# Shaping a minibinder against a DUF86 protein

The target is a DUF86 domain-containing protein from Hyphomicrobiales, possibly one domain of a longer chain.

Target sequence: MTAMKARRVRDYIEHIVAAIGRIESYVEGIDRAAFIKSSLVQDAVIRNFEIIGEAANKIRTVAPEFAQQQAHLRLELAYAMRNALTHGYDSVNLLTVWNTIHNDLPTMKQQMAEILRALKYDE

Starting 90-residue binder: PPPSAFSFNFFINLAILILAAAGGGDDGDDDDGFDKEAFKAALKVMAEQDPEFEKARAEILAIFEDDSLSPKEKRKKAMKILERYKKKIQ

Computed backbone of the complex, before any changes:
């Protein structure tokens, strides 16, 4: 992967990490019931899931060899989640979002941070 | 193999979300907005992470090959299988 492609991938991964950080901040101190009742928090969270999915898709476009090498990340499925969320919300969608925030985003953030270190090291 | 960025729980929830979104698509009349390839990919990863899911995956794929079912019926049946499996693993 070229140095220019590596910089672009790093930038998109940083967007993902930042978006996860914002989601964590938005739900800090609230429980599931409060999340379900707050359209403001819901919209802010879902906007950042869209950022995550779009950044994941741009990595696949800009560096398809990297995306194939990192197939375990399933970047295409992060984009699929963004696409599903743009079709509107219901209680099933909100429960799915809540579960993803608490069960999956911490691991994703850690994985993205490890990739950032690997990309810097290879430069 | 390197650790996945996503858990099994993410993939089953994504599959459910994809099915639900298809029913509420832009025009809402048919299977428009159904991301079939992402749905199948999520099922495949779930079976790779949990071999016991392979039976459920096969049932779901058979539903989508059943020409006697409408797209709405297929999504409803697939949803029931995923919800049942999700309860089993909790």
């Amino acid at each position: 992967m070229t140095a220019m492609k590596a910089r672009r991938v790093r930038d998109y991964i940083e967007h993902i990490v930042a978006a996860i950080g914002r989601i964590e901040s938005y739900v800090e101190g609230i429980d599931r019931a409060a999340f379900i009742k707050s359209s403001l928090v819901q919209d802010a969270v879902i906007r950042n899931f869209e950022i995550i999915g779009e950044a994941a898709n741009k990595i696949r476009t800009v560096a398809p060899e990297f995306a194939q090498q990192q197939a375990h990340l399933r970047l295409e499925l992060a984009y699929a989640m963004r696409n599903a969320l743009t079709h509107g919300y219901d209680s099933v969608n909100l429960l799915t979002v809540w579960n993803t925030i608490h069960n999956d985003l911490p691991t994703m953030k850690q994985q993205m941070a490890e990739i950032l270190r690997a990309l810097k090291y290879d430069e | 193999p390197p650790p996945s960025a996503f858990s099994f729980n993410f993939f089953i929830n994504l599959a459910i979300l994809i099915l639900a979104a298809a029913g509420g698509g832009d025009d809402g009349d048919d299977d428009d907005g159904f991301d079939k390839e992402a749905f199948k990919a999520a099922l495949k990863v779930m079976a790779e992470q949990d071999p016991e899911f392979e039976k459920a995956r096969a049932e779901i794929l058979a539903i989508f090959e059943d020409d006697s079912l409408s797209p709405k019926e297929k999504r409803k049946k697939a949803m029931k299988i995923l919800e049942r499996y999700k309860k089993k693993i909790q």

The target's site is mostly helical, with hydrophobic Leu77, Met81 and Met108 among polar residues such as Arg74, Thr96 and Asp104. The binder lays helix 1 across it, while helix 2 meets Arg74. All structures here are predicted, and every binding outcome is computed from them, not measured. Mutations always refer to the binder, and each trial is compared with the working design, the best so far.

## The amino terminus and helix 1

Following P3Q, the binder is predicted to bind about as strongly as before. Either side chain only grazes the target's His72 and Gln111, and the mutation is not kept.

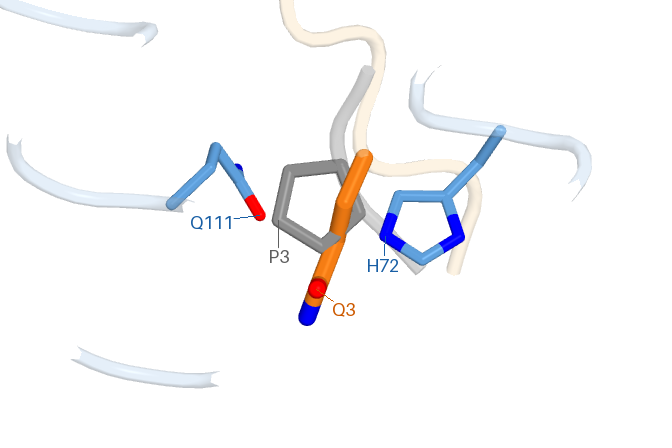
P3Q near His72 and Gln111, with the old side chain gray, the new one orange and target residues blue. These views use one predicted model apiece and draw its polar contacts as dashes; the text goes by what most predictions agree on, which may be fewer bonds.

With A5S and L14V, modelled binding holds steady. Binder residue 5 trades packing on the target's Leu73 and Gln111 for packing on His72 and a backbone hydrogen bond to Gln111. The shorter Val14 keeps target Met81 but loses Leu77 and Ala80. Neither mutation is retained.

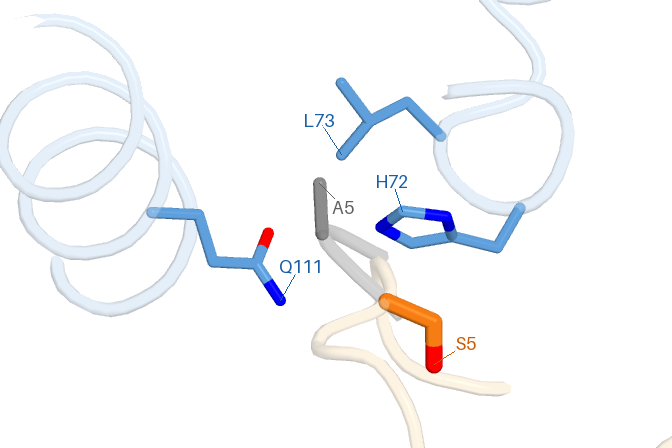
A5S with target His72, Leu73 and Gln111.

The binder with F10K and D26E should bind far less avidly than the working design. No reliable complex emerges. Binder Phe10 had packed against the target's Met81, Thr100 and Asp104, whereas Asp26 had no stable contact. Replacing the ring with a charge is the likelier cause, though the pair is not separated.

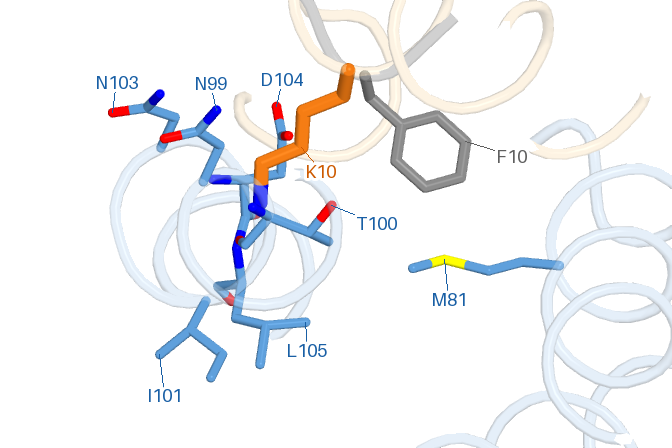
F10K laid onto the earlier pose, with target Met81, Thr100 and Asp104.

Following F6Y, F10W, L17G and A21L, predicted binding is much weaker. Again the binder finds no convincing placement. All four positions had touched the target. Larger side chains may crowd it, while glycine removes Leu17's packing and tends to destabilize helices, but no single mutation can be blamed.

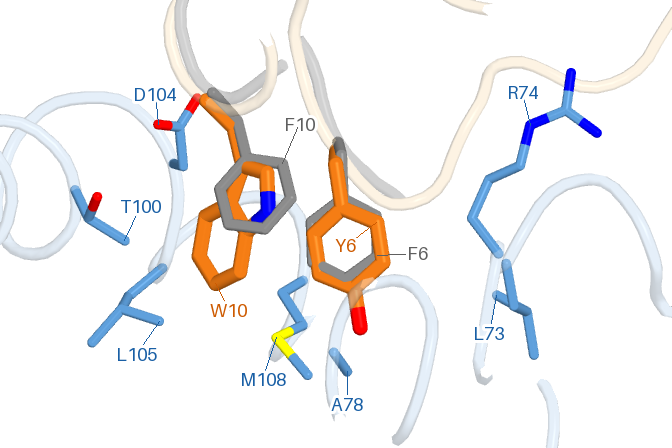
F10W and F6Y with target residues including Leu73, Arg74, Asp104 and Met108.

## Helix 2 and neighbouring contacts

The next trial makes V45A and K86Q, and modelled binding rises. Binder Val45 had packed against the target's Arg74, which alanine only brushes; residue 86 has no lasting contact in either form. The backbone of binder residues 4 and 5 gains hydrogen bonds to target Gln111. Less bulk beside Arg74 may let the binder settle better, although K86Q could contribute. Both mutations enter the working design.

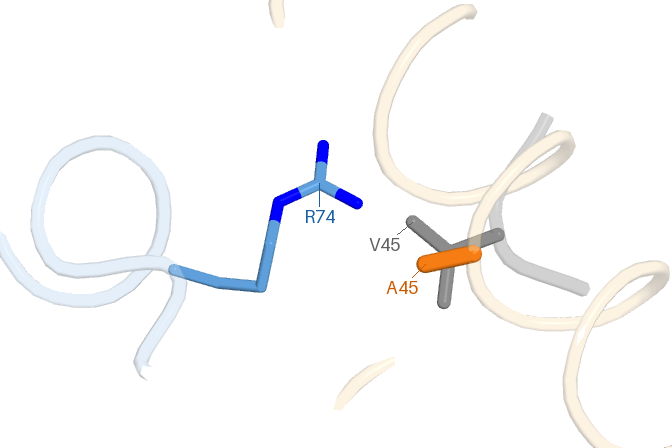
V45A beside target Arg74.

The binder with P1G, P2V, F11Y and A38Y should bind about as avidly as the working design. Its Val2 rests on target His72, Tyr11 keeps phenylalanine's contacts with Arg74 and Leu77, and Tyr38 reaches Glu76 and Ala80. The added contact brings no clear benefit, and the set is dropped.

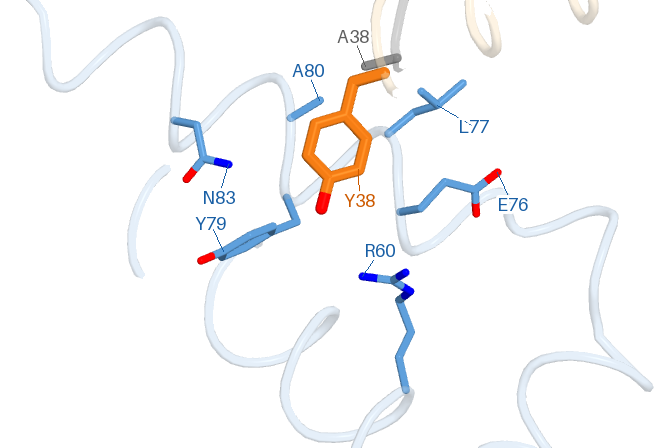
A38Y with target residues including Glu76, Leu77 and Ala80.

Following S7N, predicted binding is weaker. Asparagine keeps serine's hydrogen bond to the target's Asp104 and adds one to the Asn103 backbone. These contacts do not explain the loss, so an extra hydrogen bond is no guarantee of improvement.

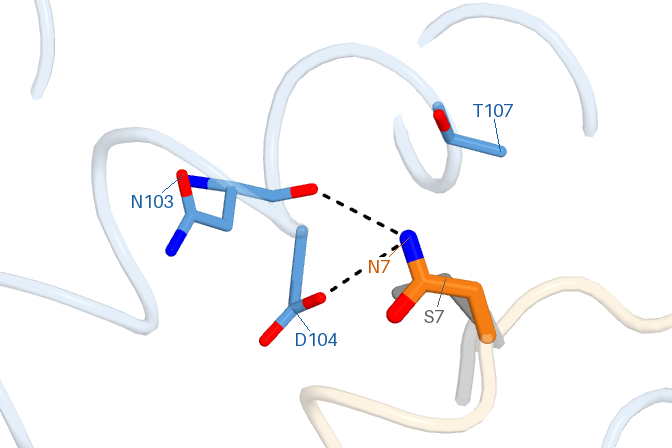
S7N with target Asn103, Asp104 and Thr107.

With A21F and A45R, computed binding drops sharply. No dependable pose remains. The binder's Ala21 had fitted against target Ala84, and its Ala45 lay beside Arg74. Phenylalanine may be too large for the first space, and arginine would bring both bulk and like charge to the second.

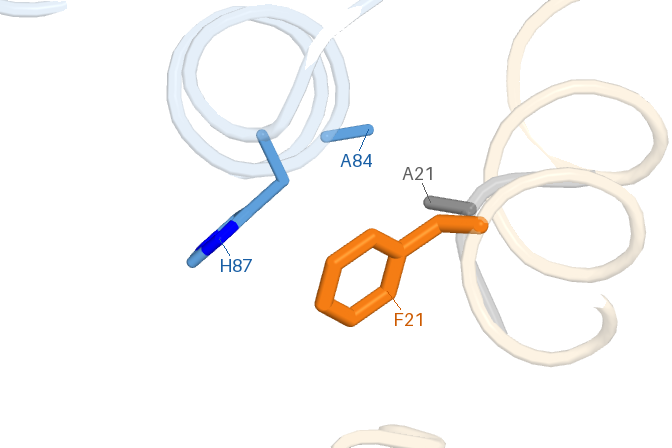
A21F with target Ala84 and His87.

## Along the face of helix 1

The binder with F11P, L14V, I16M and A20E should bind far more avidly than the working design. Its Pro11 and Val14 both pack on target Leu77, giving up the larger residues' contacts with Arg74, Ala80 and Met81. Met16 makes no stable contact. Glu20 reaches a target loop that alanine did not engage, hydrogen bonding to Asn93 and, through its backbone, to Ser91.

Elsewhere, binder Phe10 gains target Ala78, Ala45 packs on Arg74, and Glu48 forms a salt bridge with that arginine. Smaller side chains and a new polar anchor plausibly seat the helix better, though the credit cannot be divided. All four mutations are carried forward.

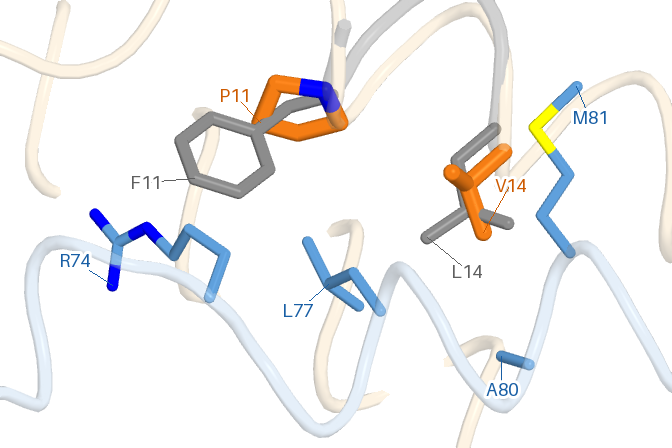
L14V and F11P with target Arg74, Leu77, Ala80 and Met81.

Following S4Q, P11D, L17H and E20Y, the binder is predicted to bind more weakly. Its Asp11 pairs with target Arg74, but Ala45 and Glu48 lose their hold on that residue. His17 hydrogen bonds to Thr100 while placing a polar ring against hydrophobic Met81, Leu85 and Val97. Tyr20 packs on the target loop without glutamate's hydrogen bonds, and Gln4 remains marginal. Any of these exchanges may cost more than it returns.

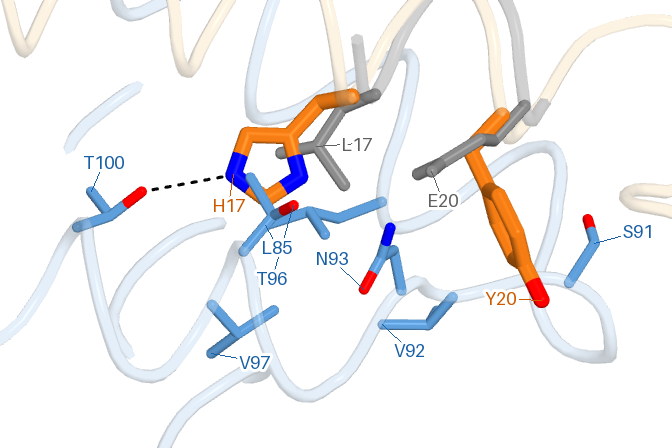
L17H and E20Y with target residues including Leu85, Ser91, Asn93 and Thr100.

With S7N, N9F, P11F and A21S, modelled binding falls steeply. The binder's Phe9 keeps asparagine's packing on target Asn103, Phe11 regains Arg74, and Ser21 adds a backbone hydrogen bond to His87. However, binder Phe10 loses Thr100 and Ala45 loses Arg74. Restored bulk at position 11 may shift the helix, but S7N was already unfavorable alone.

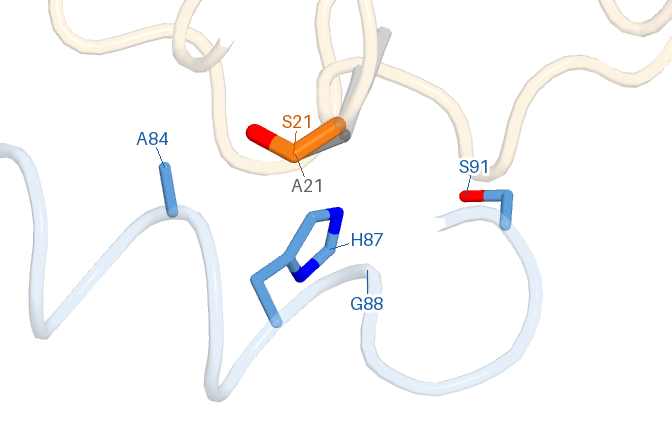
A21S with target Ala84, His87, Gly88 and Ser91.

## Around the target's Arg74 and Leu77

The binder with A45L should bind less avidly than the working design. Leucine keeps the contact with target Arg74 and adds Leu77. Since this mutation stands alone, it supports the inference that position 45 suits a small side chain, even when a larger one touches more.

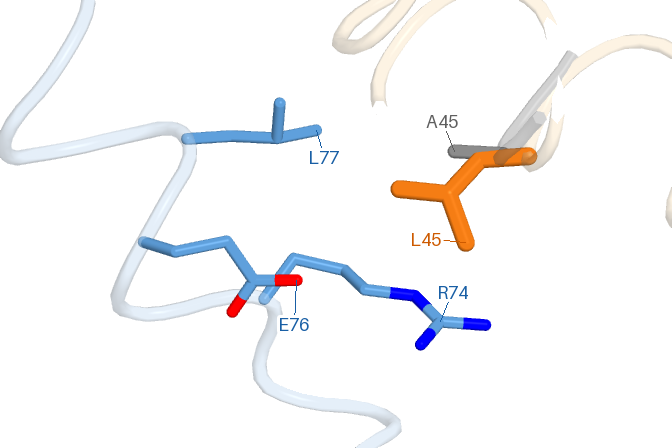
A45L with target Arg74, Glu76 and Leu77.

Following S7R, D35S, A45E and E48K, predicted binding is far weaker. Binder Glu45 forms a salt bridge with target Arg74 but sits near the like charge of Glu76. Lys48 loses the existing bridge, and neither Arg7 nor Ser35 holds a contact. Moving the acid may bring repulsion and crowding, though its effect is not isolated.

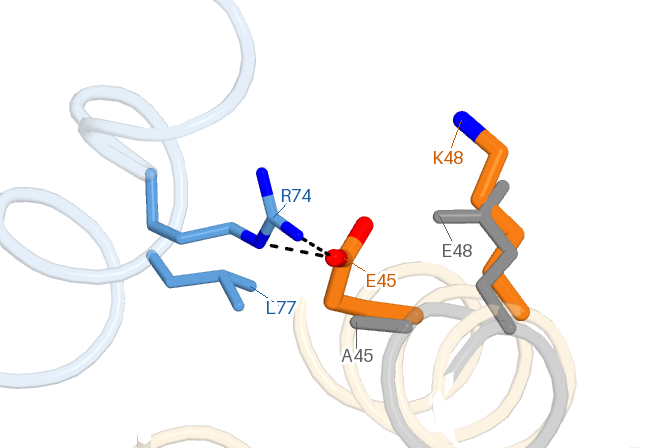
A45E and E48K with target Arg74 and Leu77.

With F10H, computed binding drops. Binder Phe10 has been packing among the target's Arg74, Leu77, Ala78, Met81, Thr100, Asp104 and Met108. Histidine gives up that packing for contact with Asn103 and a side-chain hydrogen bond to Asp104. This largely hydrophobic pocket appears to prefer a nonpolar ring.

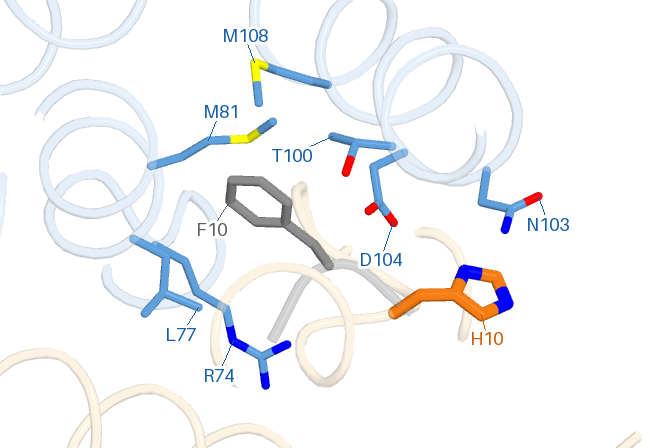
F10H with target residues including Leu77, Met81, Asn103, Asp104 and Met108.

The binder with A42V should bind much less avidly than the working design. Valine presses against target Leu77, which alanine only skims. The contacts alone do not explain so large a loss; valine's branched side chain may crowd the interface or sit poorly in helix 2.

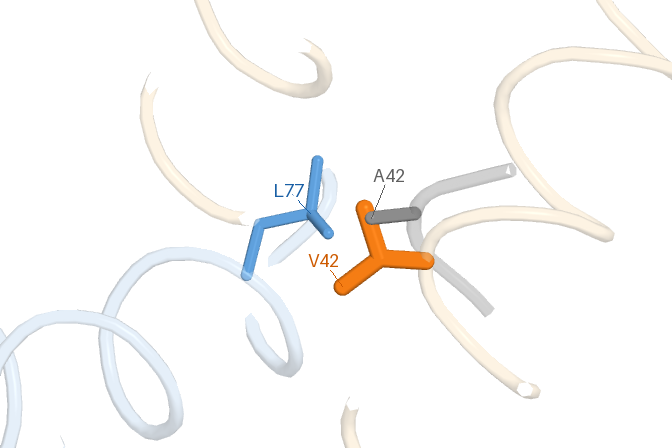
A42V beside target Leu77.

## The margins of the interface

Following F6A, the binder is predicted to bind more strongly. Its Phe6 by now only brushes target Thr107, and alanine makes no persistent contact. Farther along, binder Leu17 and Glu20 gain packing on target Val92, and Glu20 exchanges a hydrogen bond to Asn93 for one to Thr96. Removing an underused ring may let the helix settle toward this loop. The mutation is kept.

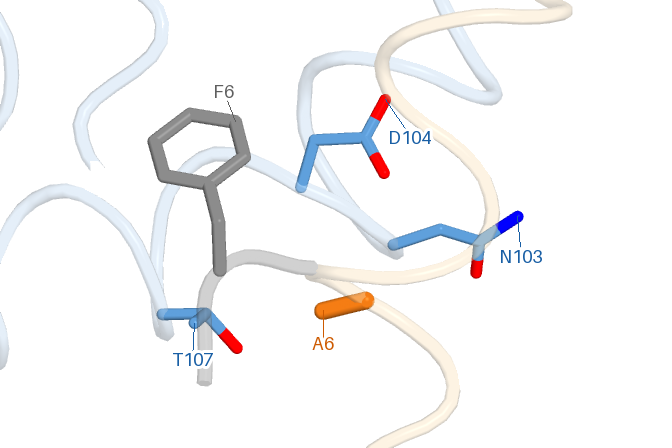
F6A, with the old binder laid onto the new pose, near target Asn103, Asp104 and Thr107.

With D26G and M79L, modelled binding declines. Neither position contacts the target consistently before or after, so any explanation is indirect, perhaps involving loop flexibility or the binder's own packing. Both are discarded.

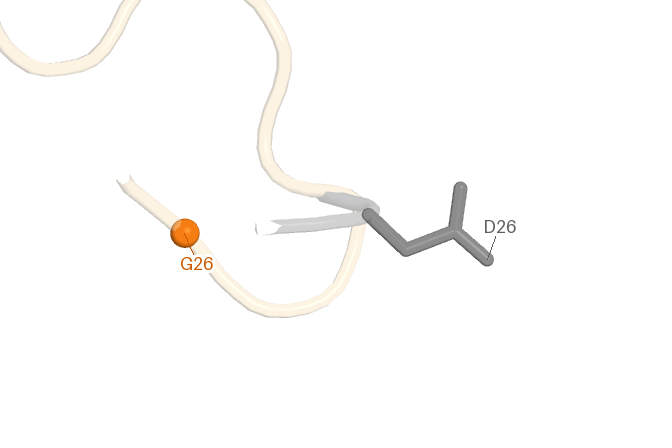
D26G, with the old binder laid onto the new pose and no target residue close enough to draw.

## What the target wants from a binder

The best design carries F6A, F11P, L14V, I16M, A20E, V45A and K86Q. Its interface is confidently modelled, and it is predicted to bind far more strongly than the starting binder.

Final sequence: PPPSAASFNFPINVAMLILEAAGGGDDGDDDDGFDKEAFKAALKAMAEQDPEFEKARAEILAIFEDDSLSPKEKRKKAMKILERYQKKIQ

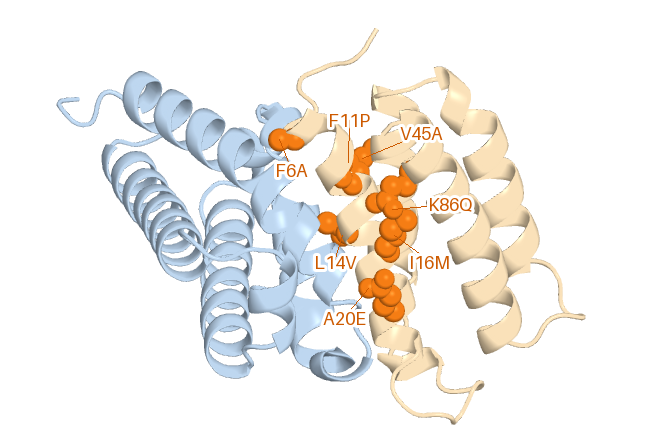
The final complex, with the target pale blue, the binder pale orange and side chains that differ from the start as orange spheres.

The predictions favor phenylalanine at binder position 10, filling the pocket around the target's Leu77, Met81 and Met108. Compact Pro11 and Val14 cover Leu77, and hydrophobic Leu17 lies against Met81, Val92 and Thr96. Polar residues complete the interface: binder Asn13 hydrogen bonds to target Asp104, Glu20 engages the stretch from Ser91 to Thr96, and Glu48 pairs with Arg74. Support for most of these comes from contacts or grouped mutations, so it is less direct than for Phe10.

The predictions also favor alanine at binder positions 6, 42 and 45 and, less certainly, at 21, opposite target Ala84. They argue against polar or charged residues at 10, asparagine at 7, and added bulk where helix 2 meets the target's Arg74 and Leu77, even when that bulk creates new contacts.